Student: The target is methylmalonyl-CoA epimerase, with this sequence: MVPKHLLIAIDHVGIAVPDLDDALEFYADTFGLHSIHEEVNEEQGVREAMLAVGDSGQCIQLLAPLNADSTIAKFLVRNGQGIQQLAYRVTDIDAVSATLRERGVRLLYDAAKRGTSDSRVNFVHPKDAGGVLVELVEPAAAQ

The starting minibinder is: QLDLDDYEVVPFLDTNGEWILIWLEDKDGNVVEELLPAEIEEYGPFSFKDFDKVKKILVEKLEQ

Co-folded model of the target and the binder:
């Protein structure tokens, strides 16, 4: 079992939506959640926004297609709107990864990768997480 | 010789929208082959424009 003190929060939830502007309006009007970051990835055909939830650094990530051929458009056709990934915030990704591997849970990378804001990340293989892409995020240490 | 139209490519994305795992599914939705991150780095980079290319790679891998 992963020790309870190592798995400390949901870091973010990625949600696929058909239109980013409509979704941004919905979350603002309904839940009071506002974008703190928006990005366009032209190479992957994806437009995204991060919505802060409270003051804790936890976010809703919205992902929308730029066009019908994008990966997110294909996700929407197969699954409809919904959760595309779930990320857990961890205090020690190496210790969490070792515990998961000992239990036969596959991770996508042999060693944690550099993520945003100097974080470290790895992913649980979706077959070992009930069909959900699960990300592990170790935030950069405060220095 | 397998028919490409019998399969579907299902990529998974990291937080930046990059492809980190790719499944090949048959008509019944069974995962019959995959590309792991090391293979994606070797054969890639890939974008949403590469679905047909990636399907051919995965079907060839399945046939072996």
């Amino acid at each position: 079992m992963v020790p309870k003190h190592l798995l400390i929060a949901i870091d973010h939830v990625g949600i696929a939506v058909p239109d980013l502007d409509d979704a941004l309006e919905f979350y603002a009007d309904t839940f009071g959640l506002h974008s703190i970051h928006e990005e366009v990835n032209e190479e992957q055909g994806v437009r995204e926004a991060m919505l802060a939830v409270g003051d804790s650094g936890q976010c809703i990530q919205l992902l929308a297609p730029l066009n019908a051929d994008s990966t997110i458009a294909k996700f929407l056709v197969r699954n409809g709107q919904g959760i595309q990934q779930l990320a857990y915030r961890v205090t020690d990704i190496d210790a969490v990864s070792a515990t998961l591997r000992e239990r036969g849970v596959r991770l996508l990378y042999d060693a944690a990768k550099r993520g945003t804001s100097d974080s470290r990340v790895n992913f649980v293989h979706p077959k070992d997480a009930g069909g959900v892409l699960v990300e592990l995020v170790e935030p950069a240490a405060a220095q | 010789q397998l028919d490409l139209d019998d399969y579907e490519v299902v990529p998974f994305l990291d937080t930046n929208g990059e492809w980190i795992l790719i499944w090949l599914e048959d008509k019944d939705g069974n995962v019959v082959e995959e590309l792991l991150p090391a293979e994606i780095e070797e054969y890639g980079p890939f974008s949403f424009k590469d679905f047909d290319k990636v399907k051919k790679i995965l079907v060839e891998k399945l046939e072996q």

Tutor: All structures and binding outcomes here are computed predictions, not measured results.

Student: With that binder as the template, what does p.Trp23Asn/p.Phe51Tyr do?

Tutor: The calculation is indifferent to it. On strand 2, Asn23 gives up tryptophan's packing against target His125, Pro126 and Lys127. On helix 2, Tyr51 stays against target Lys74 and hydrogen-bonds to Thr71. The loss and gain may cancel, and the template stays.

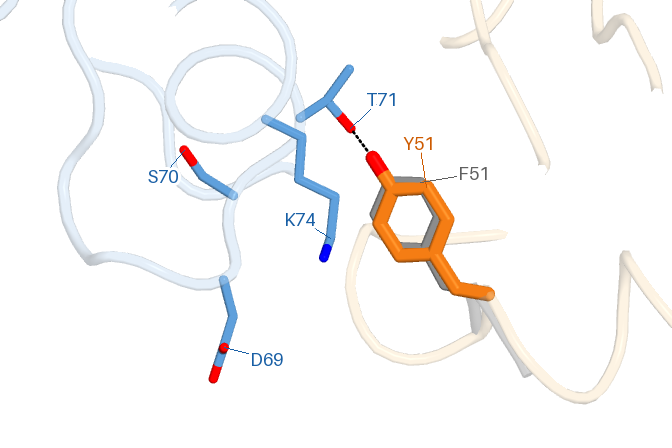
Replacement p.Phe51Tyr, old side chain gray and new orange, with target Thr71 and Lys74 in blue. Throughout, dashed lines are the polar contacts of just the one model drawn; the text counts only contacts that most of the models share.

Student: What about p.Glu18Gly/p.Phe48Tyr?

Tutor: It is expected to make little difference, so neither replacement is kept. Gly18 in strand 2 loses hydrogen bonds to target Asn41 and Gln44, but also removes a negative charge near Glu43. In a binder loop, Tyr48 preserves the ring's packing and adds a hydrogen bond to target Asn67.

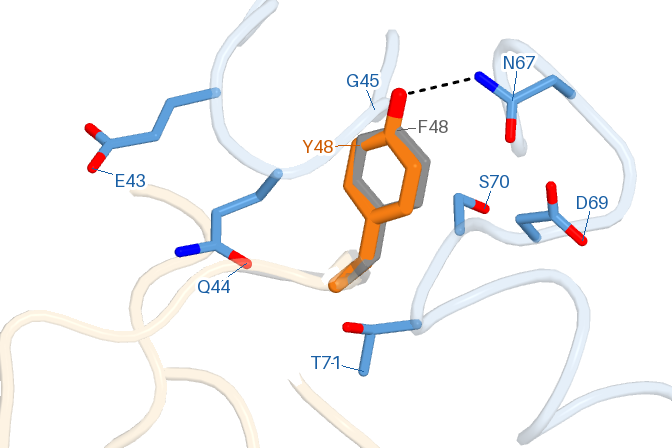
Replacement p.Phe48Tyr beside target Glu43, Gln44 and Asn67.

Student: And p.Glu18Asp/p.Glu34Lys?

Tutor: This design is strongly disfavored by the calculation. It shortens the side chain that bonds to target Asn41 and Gln44, and reverses the charge of strand 3's partner for target His125. The binder cannot be placed reliably, so the new contacts are unknown.

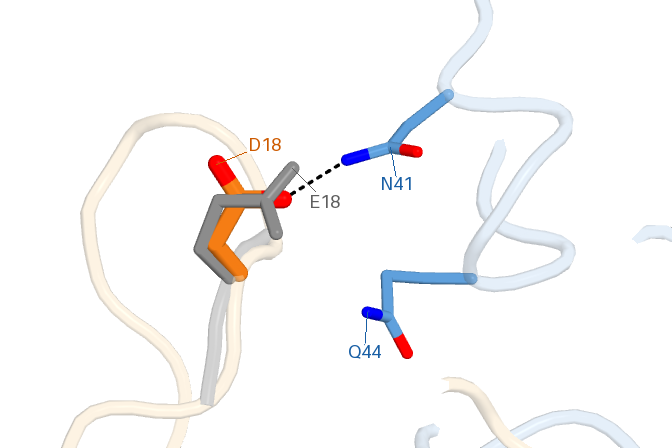
Replacement p.Glu18Asp with target Asn41 and Gln44.

Student: How does p.Thr15Pro/p.Gly17Ile/p.Phe48Tyr fare?

Tutor: It is favored by the calculation and becomes the template. Loop residue Pro15 packs against target His12, Gln85 and Glu135, where threonine makes hydrogen bonds. On strand 2, Ile17 supplies the side chain glycine lacks, reaching target Asn41, Gln44, Val46 and Glu48. Tyr48 again bonds to target Asn67. Fuller packing and a stiffer loop may contribute, but no single replacement can take the credit.

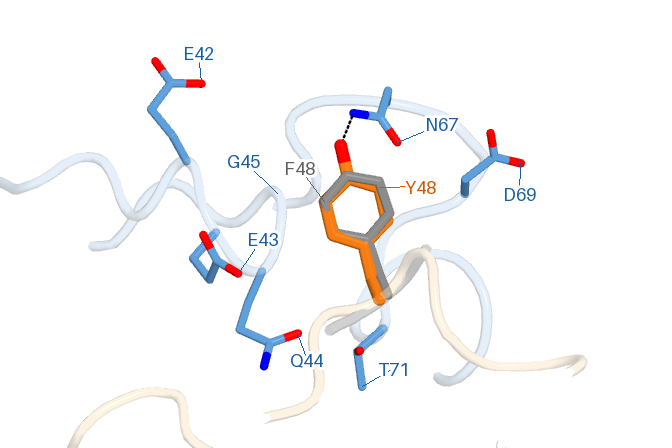
Replacement p.Phe48Tyr among target Gln44, Asn67 and Asp69.

Student: What happens with p.Ile17Leu/p.Glu34Tyr/p.Tyr48His?

Tutor: Together they are expected to hurt badly. Leu17 loses touch with target Gln44, Tyr34 drops the hydrogen bond to target His125, and the smaller His48 no longer reaches target Gly45 or Asn67. The fit probably loosens in several places.

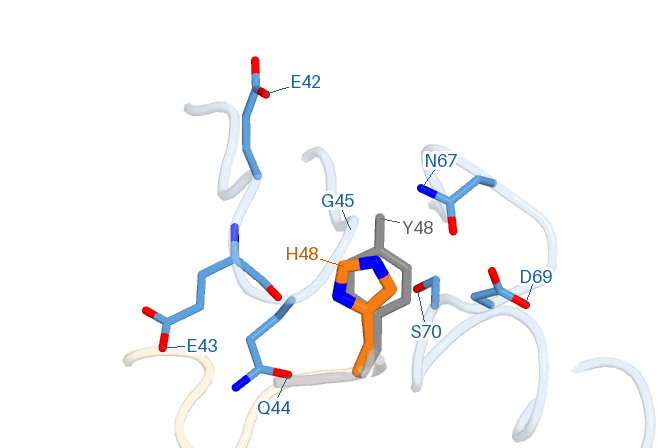
Replacement p.Tyr48His near target Glu43, Gln44 and Asp69.

Student: What of p.Trp19Tyr/p.Trp23Gly?

Tutor: The calculation heavily disfavors it and gives no dependable binding arrangement. In the template, these strand 2 tryptophans hydrogen-bond to target Thr71 and cover target His125 through Lys127, respectively. Removing both, and putting flexible glycine in a strand, might also unsettle the fold.

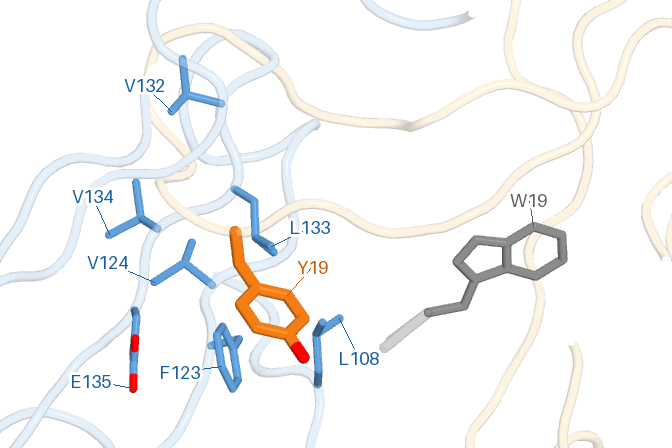
Replacement p.Trp19Tyr overlaid on the template's pose, with target Leu108, Phe123 and Leu133.

Student: And p.Asp14Ile/p.Leu21Tyr?

Tutor: This pair is expected to hurt greatly. Ile14 on strand 1 adds packing with target Leu133, and Tyr21 on strand 2 adds a hydrogen bond to target His125. However, binder Pro15 loses target Gln61 and Phe123, and binder Ile17 loses target Glu48. The added bulk may displace its neighbors.

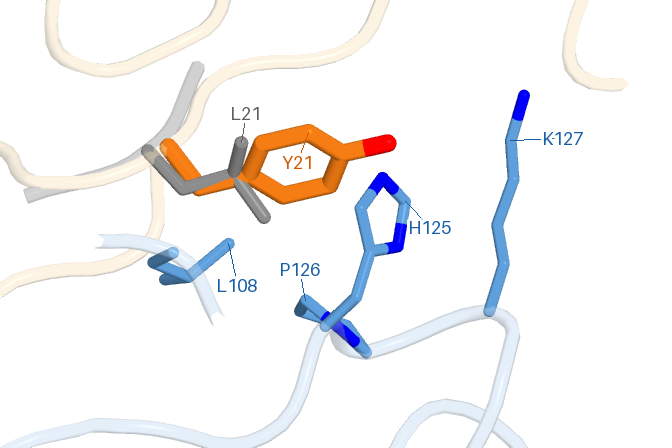
Replacement p.Leu21Tyr beside target Leu108, His125 and Pro126.

Student: What does p.Pro11Arg/p.Pro15Gly/p.Phe51Arg give?

Tutor: A design the calculation strongly disfavors. The binder shifts, with position 11 on strand 1 moving from target Thr71 to Phe123. Gly15 loses proline's packing, and Arg51 brings a positive charge close to target Lys74. Extra flexibility and repulsion are plausible causes.

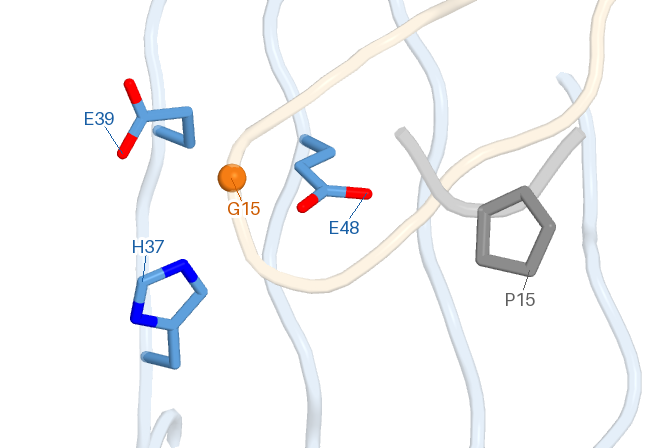
Replacement p.Pro15Gly, with the template overlaid on the new pose, near target His37, Glu39 and Glu48.

Student: How about p.Val10Asp/p.Tyr48Arg?

Tutor: It is expected to hurt. Asp10 on strand 1 still lies against target Arg78, but binder Glu8 loses its salt bridge to that arginine. Arg48 gains a salt bridge to target Asp69 while giving up packing on Glu43 and Gly45. A flat ring may suit that surface better.

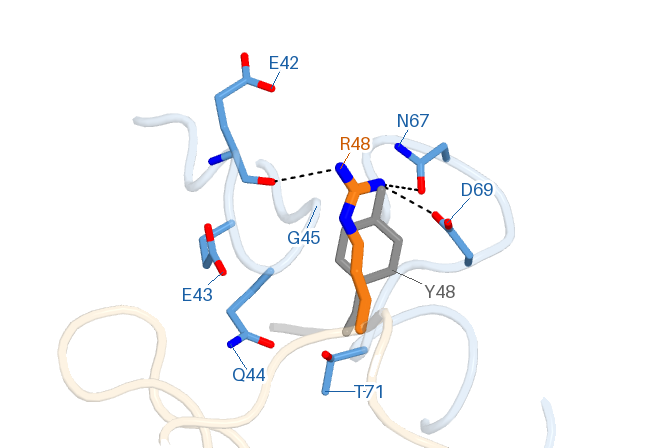
Replacement p.Tyr48Arg with target Glu42, Asn67 and Asp69.

Student: And p.Pro11Gln/p.Trp19Leu?

Tutor: It is neither favored nor disfavored by the calculation, and the template stands. Leu19 cannot make tryptophan's hydrogen bond to target Thr71, but Gln11 now bonds to that same residue, which may compensate.

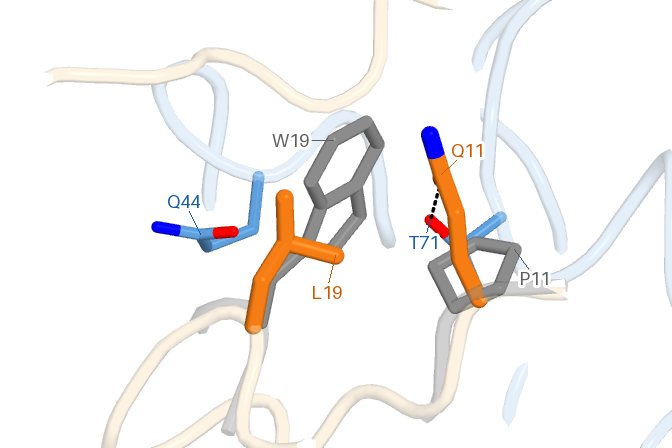
Replacements p.Pro11Gln/p.Trp19Leu near target Gln44 and Thr71.

Student: What follows from p.Phe12Tyr/p.Trp19Gln?

Tutor: The calculation disfavors it by a wide margin. Tyr12 on strand 1 keeps the packing on target Pro126 and Leu133, while position 19 switches its hydrogen bond from target Thr71 to Gln44. Binder Pro15 also loses target Phe123. Burying more polar groups could be costly, but the contacts hardly explain so large a drop.

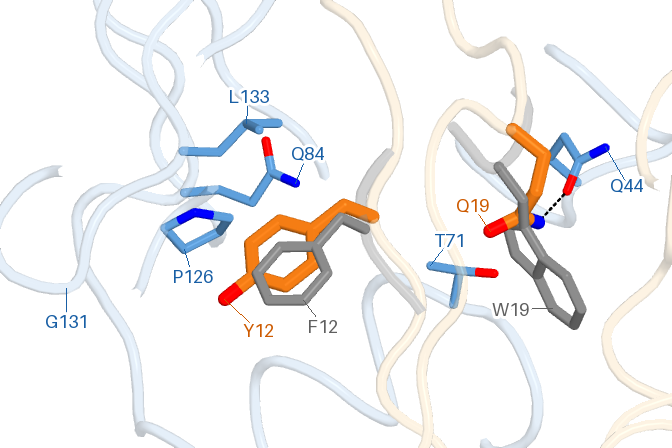
Replacements p.Phe12Tyr/p.Trp19Gln with target Gln44, Thr71, Pro126 and Leu133.

Student: What about p.Val10Asp/p.Asn16Ser/p.Val31Trp?

Tutor: These are expected to hurt considerably. Asp10 gains a salt bridge to target Arg78 as binder Glu8 loses its own. In the loops, Ser16 only grazes the target, much like asparagine, and Trp31 extends valine's contact with target Lys127 to His125 and Pro126. Binder Leu13 and Pro15 lose some packing, though no clear cause emerges.

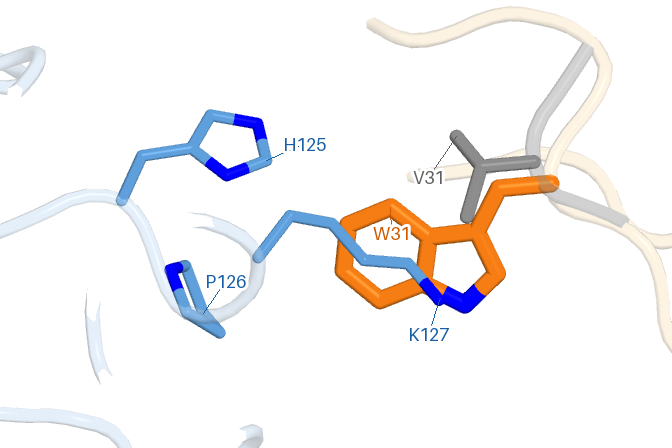
Replacement p.Val31Trp beside target His125, Pro126 and Lys127.

Student: And p.Pro37Ile/p.Tyr48Leu/p.Phe51Thr?

Tutor: That design is sharply disfavored by the calculation, with no trustworthy placement to inspect. It replaces the helix 1 proline resting on target Leu108 and Tyr109, along with the rings that meet target Asn67 and Lys74. Too much packing may be disturbed at once.

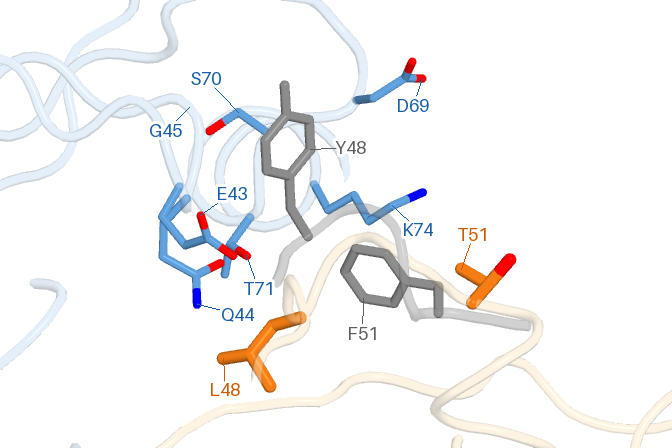
Replacements p.Tyr48Leu/p.Phe51Thr overlaid on the template's pose, with target Gln44, Asp69 and Lys74.

Student: How does p.Phe51Glu/p.Asp52Glu do?

Tutor: It is expected to help, and both replacements enter the template. Glu51 trades ring packing on target Lys74 for a salt bridge, and the backbone of binder Val9 gains a hydrogen bond to that lysine. Position 52 has no lasting target contact before or after, so charge pairing at 51 is the likelier explanation, though it is not isolated.

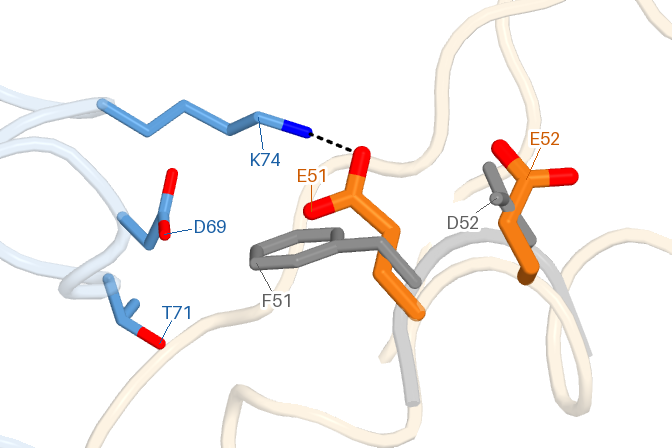
Replacements p.Phe51Glu/p.Asp52Glu with target Asp69, Thr71 and Lys74.

Student: What does p.Val9Ile/p.Leu13His do?

Tutor: The calculation strongly disfavors this strand 1 pair. Ile9 loses the backbone bond to target Lys74. His13 lies against target Gln44, abandoning leucine's packing on Thr71 and Ile72 and its backbone bond to Gln84. A polar ring probably fits that spot poorly.

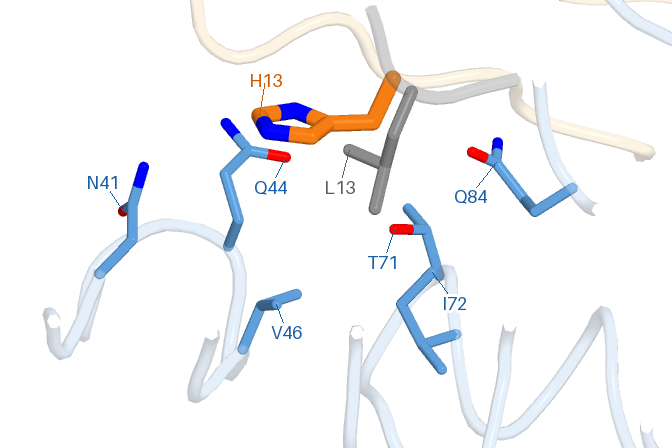
Replacement p.Leu13His among target Gln44, Thr71, Ile72 and Gln84.

Student: And p.Ile17Thr/p.Trp23Asp?

Tutor: This one is expected to hurt. Thr17 hydrogen-bonds to target Asn41 but loses packing on Gln44 and Glu48, and Asp23 only brushes target His125. Since the earlier design with Asn23 tolerates losing the tryptophan, the smaller residue at 17 or the new charge at 23 may matter more.

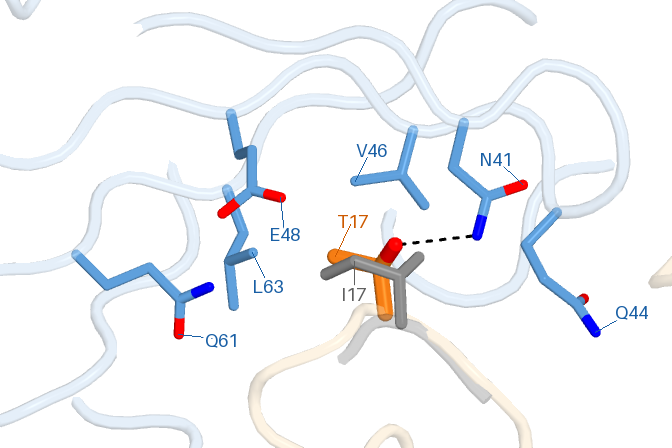
Replacement p.Ile17Thr near target Asn41, Gln44, Val46 and Glu48.

Student: What about p.Glu18Gly/p.Ile20Val?

Tutor: The calculation favors it, and it becomes the template. Position 18 scarcely meets target Gln44 either way, and Val20 on strand 2 keeps isoleucine's hydrophobic partners, target Leu108, Tyr109, Phe123 and Leu133. Binder Asp14 gains a hydrogen bond to target Gln85 but nears the like-charged Glu135. Binder Pro11 reaches target Lys74, while binder Pro15 sheds contacts. Smaller side chains may let the binder resettle, but the contacts leave the gain unexplained.

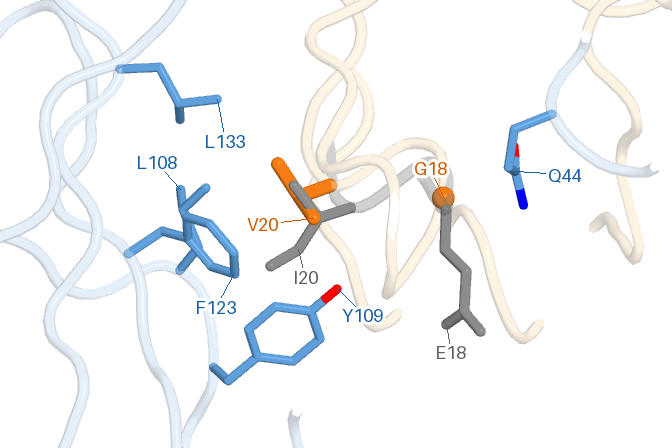
Replacements p.Glu18Gly/p.Ile20Val with target Gln44, Leu108, Tyr109, Phe123 and Leu133.

Student: Which design is best overall?

Tutor: That template, carrying p.Thr15Pro/p.Gly17Ile/p.Glu18Gly/p.Ile20Val/p.Phe48Tyr/p.Phe51Glu/p.Asp52Glu. The calculation strongly favors it over the start, and its interface is predicted with confidence. Its sequence is: QLDLDDYEVVPFLDPNIGWVLIWLEDKDGNVVEELLPAEIEEYGPFSYKDEEKVKKILVEKLEQ

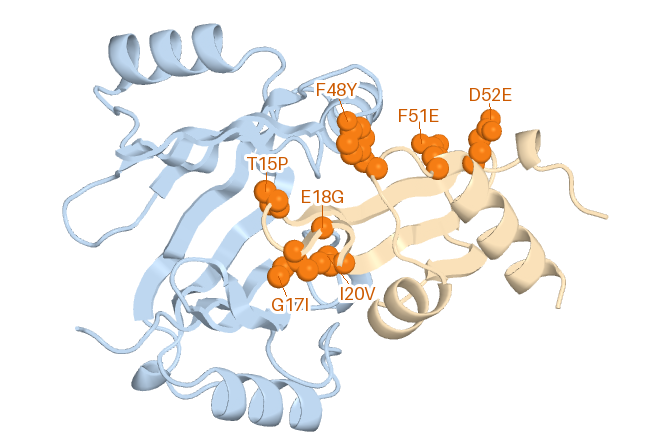
The whole complex, target pale blue and binder pale orange, with side chains that differ from the start as orange spheres.

Student: What does this target want from a binder?

Tutor: The predictions favor a nonpolar center. Binder Phe12, Val20, Leu21 and Pro37 cover the target patch formed by Leu108, Tyr109, Phe123, Pro126 and Leu133, while binder Leu13 rests on target Thr71 and Ile72. The favored designs also carry proline at 15 and isoleucine at 17, although their partners vary between models.

Around that center, the predictions favor a large aromatic ring at 48, against the target loops bearing Gln44 and Asn67. They also favor glutamates facing positive charges: binder Glu51, Glu8 and Glu25 at target Lys74 and Arg78.

They suggest avoiding a positive charge at 51, polar residues at 13 and 17, and extra bulk at 21 or 31, and keeping a hydrogen-bond partner for target Thr71. Each lesson is tentative because the replacements come in groups, and a new contact often comes at the price of others nearby.